Nanobody designs against a Ner winged helix-turn-helix domain

The starting design is a nanobody that sits against a helix near the N-terminus of its target, a Ner winged helix-turn-helix DNA-binding domain-containing protein from Erythrobacteraceae. All structures and binding outcomes here are computed predictions, and none comes from an experiment.

Target sequence: MEQHDHIKWLLRTKGTSLSEIAKSLGLSPTGVTQVSKGRARSKRVENAIAEATGLKPSQLWPEKYPQHAETN

Starting nanobody: QVQLVESGGGLVQAGGSLRLSCAVSGRTSGTIPMGWFRQAPGKEREFVAGIEVSPGGTYVADSAKGRFTISRDNAKNSVYLQMDSLKPEDTALYYCAAYIRKDSRRRRRRRLRTYWGQGTQVTVSS

Folding the sequences together gives this model.
């Protein structure tokens, strides 16, 4: 998946993982993975992933955040 | 004013090899995380490979695993993508990206800014 491998790599560079994020949020790893892949939406999960990577959600999922396309 | 310049693209037959280069110029100090992405017509931009600051810290996406290798030359502020066993489905515009910390008052959780190159075309003929 286009976004998923990118996210996994970025989280690894920060010493964390999707499993660690799921644990910290009290959510199943499966649900967090579906959000990472862009197959499900959760603002809470999306924000947690973005914060952990150091990027904004619009940088991780450009197709999900349509107002981002103007600049950057 | 950070700039990224990709090079090394071209036309190659299936089974062949190419080496892409990405040079970083402008205001950067030290080694920075960098990655390669690609975009084929009508498709979303796809992460291909990433390289960390620390030695040996490479990641290759599943679609390219075993065929592509990412490396860097810190003295030249450059990152390379060695592409072997090329297939027609590897045809795409290849972009490099750099992830640079935004210097801010928040020392514990620093934001990253992503800089992109203009891309270099890779065309693999069958």
């Amino acid at each position: 998946m286009e976004q998923h491998d990118h996210i996994k790599w970025l989280l690894r560079t920060k010493g964390t993982s999707l499993s660690e994020i799921a644990k910290s949020l009290g959510l199943s790893p499966t649900g967090v993975t579906q959000v990472s892949k862009g197959r499900a939406r959760s603002k809470r999960v999306e924000n947690a992933i973005a914060e952990a990577t150091g990027l904004k959600p619009s940088q991780l999922w450009p197709e999900k955040y349509p107002q981002h396309a103007e600049t950057n | 004013q950070v700039q990224l310049v990709e090079s090394g693209g071209g036309l190659v037959q299936a089974g062949g090899s190419l080496r892409l280069s990405c040079a970083v110029s402008g205001r950067t100090s030290g080694t920075i995380p960098m990655g390669w992405f690609r975009q084929a017509p009508g498709k979303e931009r796809e992460f291909v490979a990433g390289i960390e600051v620390s030695p040996g810290g490479t990641y290759v996406a599943d679609s390219a695993k075993g065929r592509f290798t990412i490396s860097r030359d810190n003295a030249k502020n450059s990152v390379y993508l060695q592409m072997d066993s090329l297939k027609p489905e590897d045809t795409a515009l290849y972009y490099c990206a750099a992830y640079i910390r935004k210097d801010s008052r928040r020392r514990r959780r620093r934001r990253l800014r992503t800089y992109w190159g203009q891309g270099t075309q890779v065309t693999v003929s069958s």

Numbering runs sequentially along each chain, without an antibody scheme, and residues belong to the nanobody unless marked as the target's.

Framework residues F37 and F47 rest on target H6, with F47 also covering target D5 and W9. Y59 in CDR2 hydrogen-bonds to target D5, and Y99 in CDR3 to target H6. Both tyrosines lie against target W9, as does P33 in CDR1. Further along CDR3, R111 and L112 meet the target loop at G54 and L55. This design is the current lead at the outset.

Variant 1. P33M+Y59L+R110L edits the proline on target W9, the tyrosine that bonds to target D5 and lies along K8 and W9, and an arginine grazing target G54. The combination likely disfavors complex formation by a wide margin. No reliable pose emerges. Leucine lacks tyrosine's ring and hydroxyl, a plausible cause, though any of the edits could contribute.

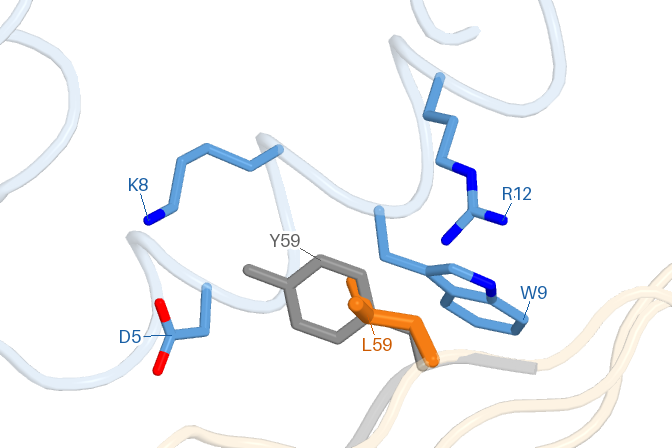
Y59L beside target D5, K8, W9 and R12, with the old side chain in gray, the new one in orange and target residues in blue. Each close-up shows one of several predicted models, with close polar atoms joined by dashes; the text follows the consensus of the predictions, so the two can differ.

Variant 2. G50L+Y59F+R110I+L112F changes light contacts with target W9 (G50) and G54 (R110), the tyrosine at target D5, and L112, which rests on target G54 and L55 and forms a backbone hydrogen bond with G54. Put simply, this binder is predicted to stick much less tightly. Its placement is uncertain. Phenylalanine at 59 cannot bond to target D5, and leucine at 50 may crowd target W9.

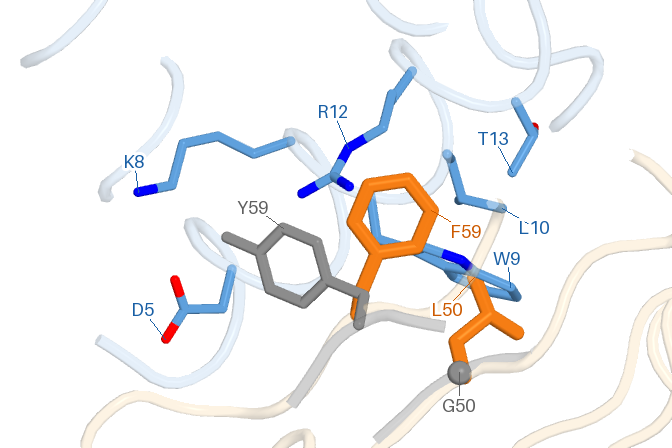
Y59F and G50L laid onto the earlier pose, near target D5, W9 and T13.

Variant 3. E52Q+Y59G+L112F alters the residues lying against target T13, target D5 and W9, and the target loop, respectively. The takeaway is that predicted binding deteriorates sharply, with no dependable pose. Glutamine keeps glutamate's shape, whereas glycine removes the whole side chain at 59, probably the greater disturbance.

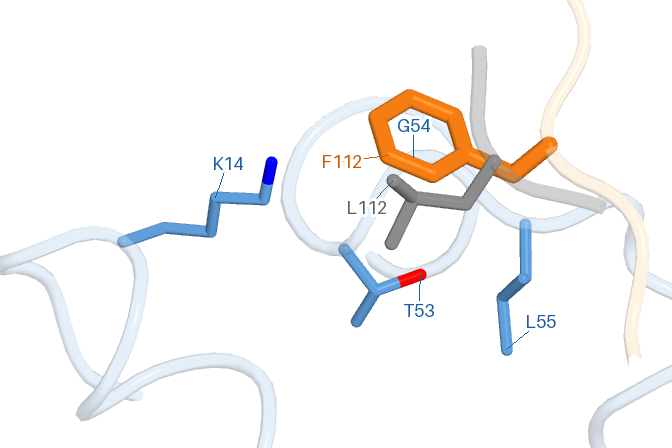
L112F laid onto the earlier pose, near target T53, G54 and L55.

Variant 4. Y59F+Y99I+R111N+T114I replaces the hydrogen-bond partners of target D5, H6 and the L55 backbone, plus a threonine brushing target L55 and Q59. Complex formation is likely strongly disfavored, and the model settles on no arrangement. Both tyrosine hydroxyls are gone, and asparagine may be too short to reach where R111 does.

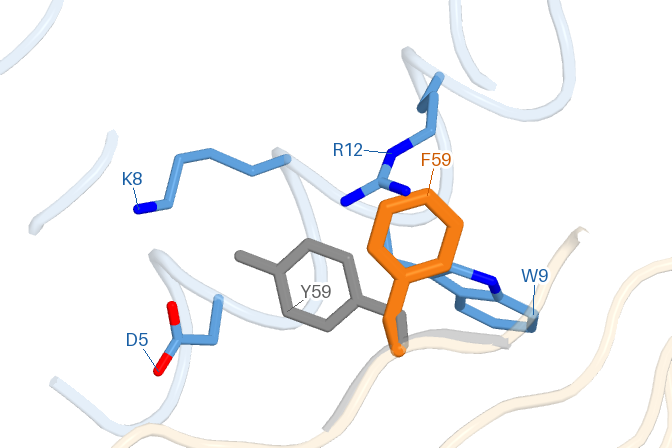
Y59F laid onto the earlier pose, near target D5, K8 and W9.

Variant 5. Y99R+R110K+L112K edits the tyrosine on target H6, W9 and L10, along with two residues beside target G54. The binder is expected to stick far less tightly, and no trustworthy complex forms. Y59 is intact, so keeping it is not enough. The charges introduced at 99 and 112 may suit the nonpolar target L10 and L55 poorly.

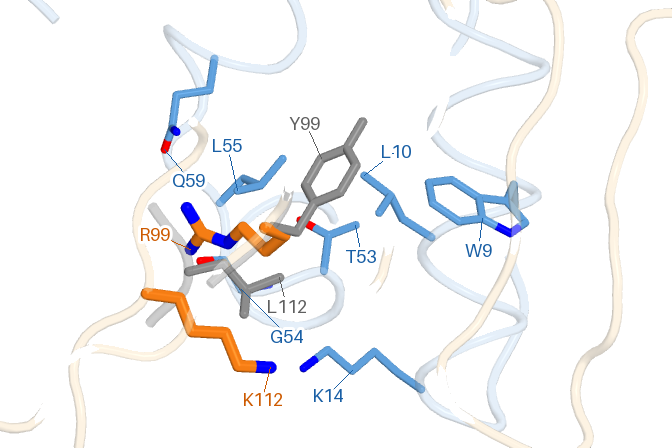
Y99R and L112K laid onto the earlier pose, near target W9, L10, G54 and L55.

Variant 6. I51L+E52K+Y59K+Y99F changes a faint contact with target W9, the contact with target T13, and the tyrosines at target D5 and H6. Predicted binding deteriorates greatly, leaving the pose unresolved. Lysine at 59 could in principle pair with target D5, but it offers no flat face for target W9 and may be repelled by target K8 and R12.

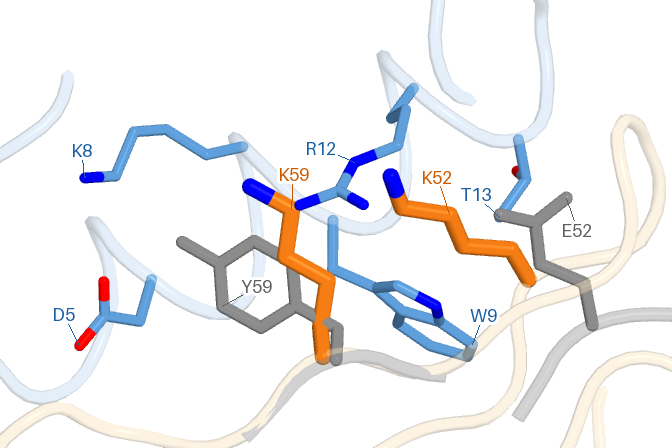
Y59K and E52K laid onto the earlier pose, near target D5, K8, R12 and T13.

Variant 7. E52Y+Y99D+R111D+T114H replaces the residues meeting target T13, target H6, W9 and L10, the target L55 backbone, and the edge of target Q59. These edits likely disfavor complex formation heavily. No convincing pose results. Aspartate probably covers the nonpolar patch at 99 badly, and at 111 it cannot donate a hydrogen bond as arginine does.

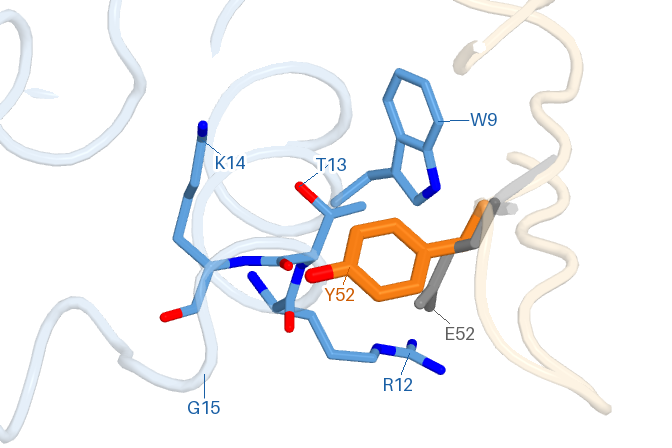
E52Y laid onto the earlier pose, near target R12, T13 and K14.

Variant 8. G50Y+Y59R+L112Y edits two neighbors of target W9 and the leucine on the target loop. In short, the binder is predicted to hold on much more weakly. The model cannot place it reliably. A ring at 50 may not fit where glycine sits, and any attraction between R59 and target D5 fails to rescue the combination.

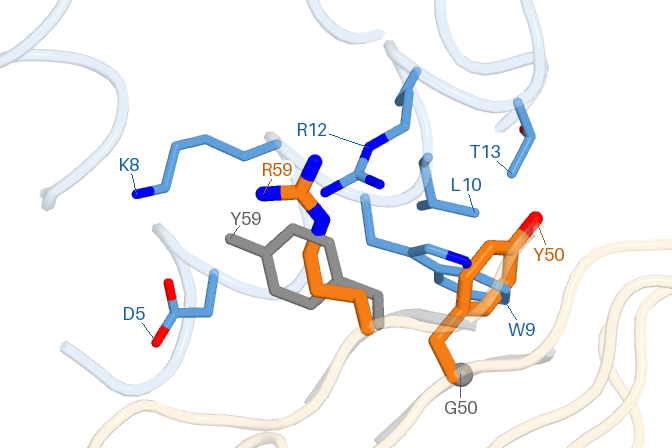
Y59R and G50Y laid onto the earlier pose, near target D5, W9 and R12.

Variant 9. Y59P+Y99F+T114S changes the tyrosines bonded to target D5 and H6 and the threonine near target L55 and Q59. Computed binding falls steeply, and no clear pose remains. Phenylalanine keeps the ring at 99 but not the hydroxyl, while proline at 59 may also distort the nanobody's strand.

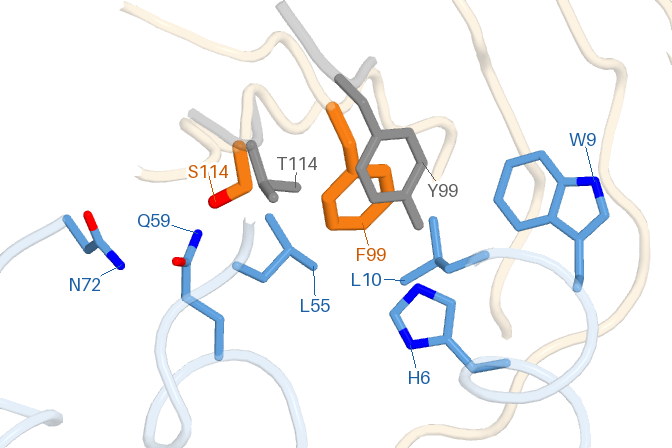
Y99F and T114S laid onto the earlier pose, near target H6, W9, L55 and Q59.

Variant 10. P33L+Y59L+L112A+T114I alters two contacts with target W9 and two with target L55. The set likely disfavors complex formation severely, with no credible placement. As in variant 1, leucine at 59 gives up the bond to target D5, and alanine at 112 probably covers less of the target loop.

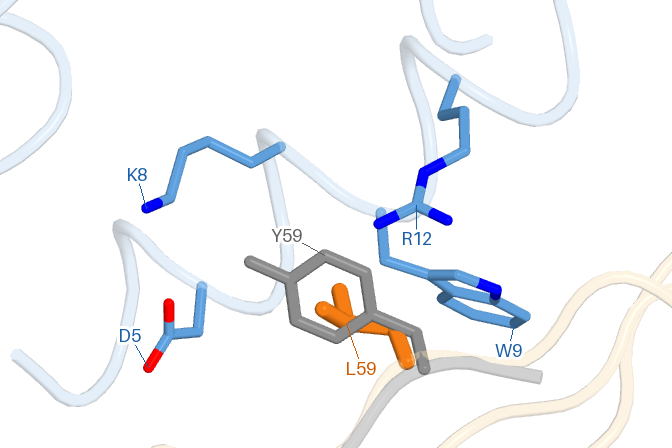
Y59L laid onto the earlier pose, near target D5, K8 and W9.

Variant 11. R109S+R111S+T114G edits an arginine with no lasting target contact, the arginine bonded to the target L55 backbone, and the threonine skimming target L55 and Q59. The binder is predicted to stick far less tightly, and its pose is undefined although both tyrosines remain. Smaller side chains may lose the hold on the target loop or leave CDR3 too flexible.

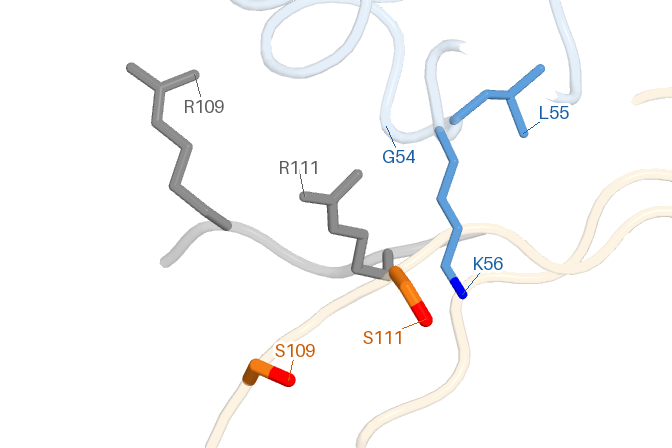
R111S and R109S laid onto the earlier pose, near target G54, L55 and K56.

Variant 12. I51V+Y59D+L112G changes a residue just reaching target W9, the partner of target D5, and the leucine on target G54 and L55. The upshot is a large drop in predicted binding, with no settled pose. Aspartate at 59 would face a like charge in target D5, and glycine may loosen the backbone that bonds to target G54.

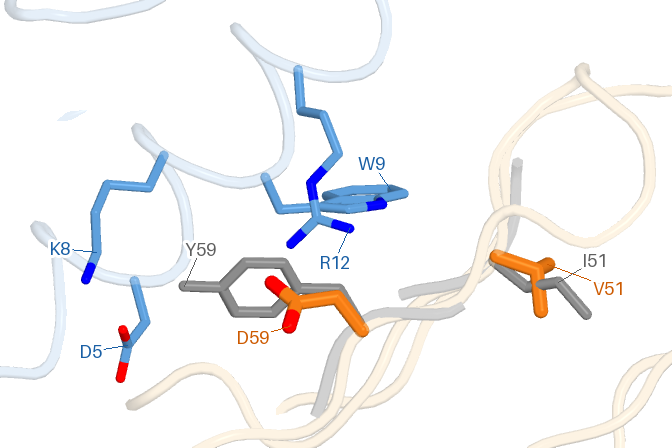
Y59D and I51V laid onto the earlier pose, near target D5, K8 and W9.

Variant 13. G50N+Y99Q+L112F replaces the glycine beside target W9, the tyrosine on target H6, W9 and L10, and the leucine on the target loop. Complex formation is likely much less favorable, and no firm pose appears. Glutamine can hydrogen-bond but lacks a ring, which hints that polarity alone is insufficient at 99, though the other edits could be responsible.

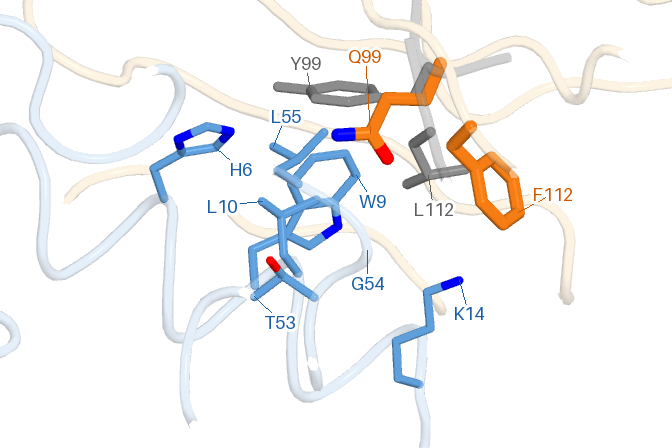
Y99Q and L112F laid onto the earlier pose, near target H6, W9, G54 and L55.

Variant 14. R110E+R113D+T114L edits the arginine grazing target G54, an arginine with no lasting contact, and the threonine brushing target L55 and Q59. Put simply, this binder is predicted to stick more tightly, and it becomes the current lead with all three edits. E110 forms a salt bridge with target K14, L114 rests on target L55, and D113 lightly meets target Q59. The charge pair, the nonpolar contact and reduced repulsion within the arginine-rich CDR3 could each help, and their shares cannot be separated.

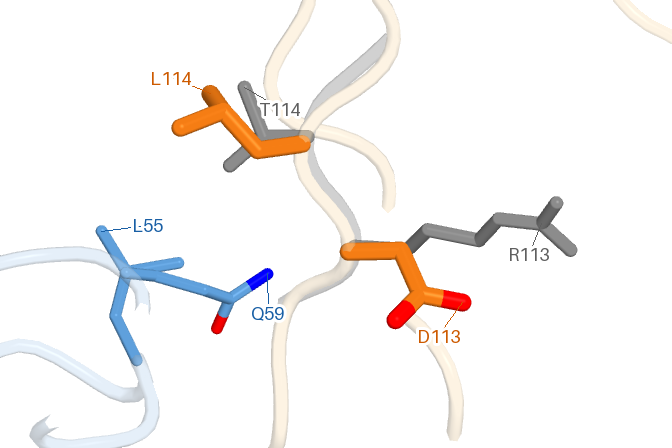
T114L and R113D beside target L55 and Q59.

Variant 15. M34L+Y59R+L112F changes a methionine at the edge of target W9, the tyrosine now touching target D5, W9 and R12, and the leucine on target G54. Against the current lead, predicted binding deteriorates sharply and the pose becomes unreliable. As in variant 8, arginine may be a poor substitute for a ring beside target W9, especially with the positive target R12 nearby.

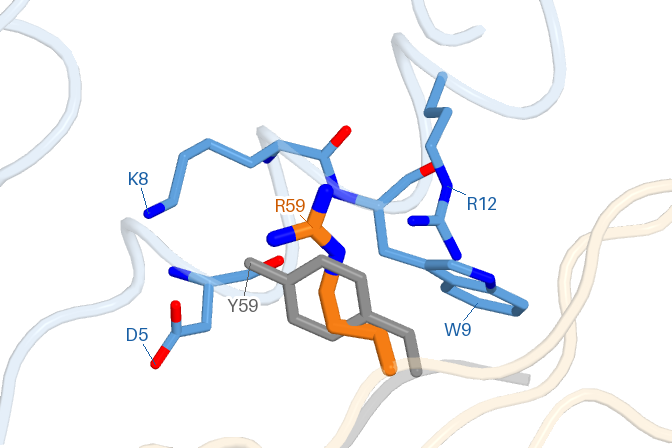
Y59R laid onto the earlier pose, near target D5, W9 and R12.

Variant 16. P33L+I100V+K102R+R109V edits a proline that now only grazes target W9, two residues without lasting contacts, and an arginine just reaching target E51. The combination likely favors complex formation, and all four edits carry into the current lead. L33 lies against target W9 and T13, while the other three make no persistent contact, and a backbone hydrogen bond from T58 to target R12 is lost. Fuller coverage by leucine is a plausible reason, though P33L is not tested alone. Its presence in variant 10 suggests that the accompanying edits caused that loss.

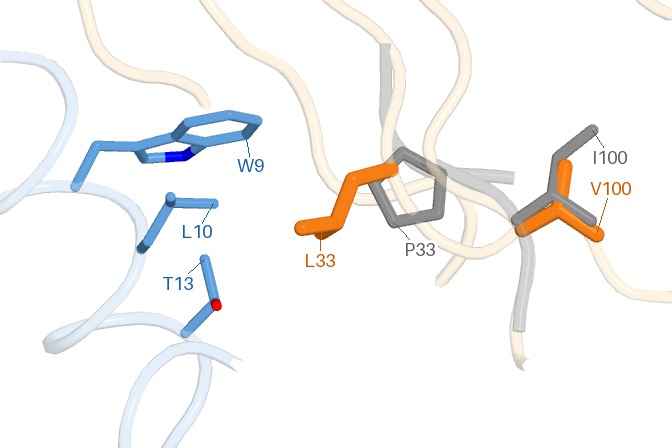
P33L and I100V beside target W9, L10 and T13.

Variant 17. G50N+Y59W+Y99K replaces the glycine near target W9, the tyrosine on target D5 and W9, and the tyrosine now spanning target H6, W9, L10 and L55. The binder is expected to stick much less tightly, with no dependable pose. Tryptophan is aromatic but may be too bulky or misplace its hydrogen-bond donor, and lysine probably cannot cover the patch at 99.

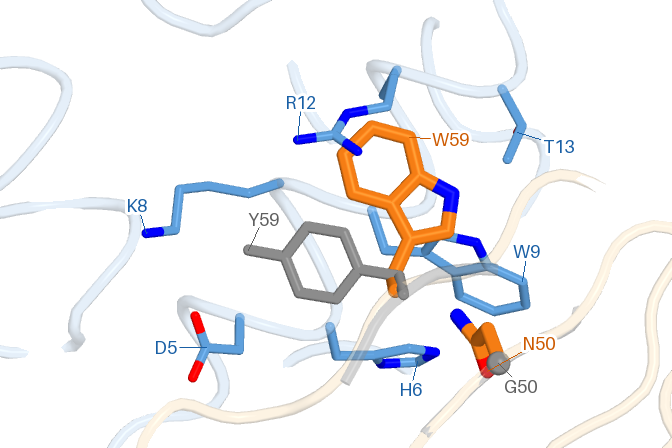
Y59W and G50N laid onto the earlier pose, near target D5, W9 and R12.

Variant 18. G50Q+I51T+L114P changes two residues at the fringe of target W9 and a leucine that now only brushes target Q59. The takeaway is that predicted binding deteriorates greatly, and no stable placement is found. Such light contacts do not explain the loss. Crowding at 50, a polar residue at 51 or proline's constraint on CDR3 may disturb the nanobody's own shape.

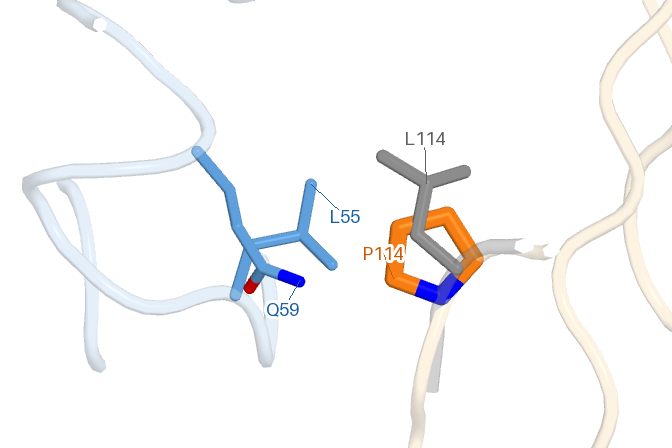
L114P laid onto the earlier pose, near target L55 and Q59.

The best design overall is variant 16, which carries P33L+I100V+K102R+R109V+R110E+R113D+T114L. It is predicted to bind far better than the start, with a confidently modelled interface.

Final nanobody: QVQLVESGGGLVQAGGSLRLSCAVSGRTSGTILMGWFRQAPGKEREFVAGIEVSPGGTYVADSAKGRFTISRDNAKNSVYLQMDSLKPEDTALYYCAAYVRRDSRRRRVERLDLYWGQGTQVTVSS

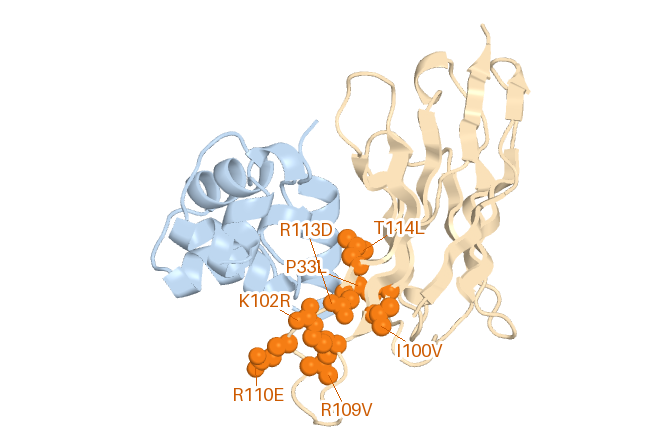
The whole final complex, with the target in pale blue, the binder in pale orange and side chains that differ from the start as orange spheres.

The predictions favor a binder that covers target D5, H6, W9 and L10 with aromatic side chains. F37 and F47 supply packing, while Y59 and Y99 each combine a ring against target W9 with a hydrogen bond, to target D5 and H6 respectively. Leucine at 33 extends the cover to target T13, which E52 also touches, and L112 holds target G54 through its backbone. Every variant replacing Y59, Y99, L112, R111 or G50 fares far worse in the predictions, but always with other edits present, so keeping each is a precaution.

The room for change appears to lie at 33 and in CDR3, where the predictions favor fewer arginines, acidic residues at 110 and 113, and leucine at 114. The salt bridge to target K14 and the packing of L114 on target L55 are not among the final design's main contacts, so neither is an established anchor. The changes to avoid are added bulk at 50, charge in place of either tyrosine, and proline at 59 or 114. E44 and D62 still sit near like charges, target E63 and D5, and editing them remains untested.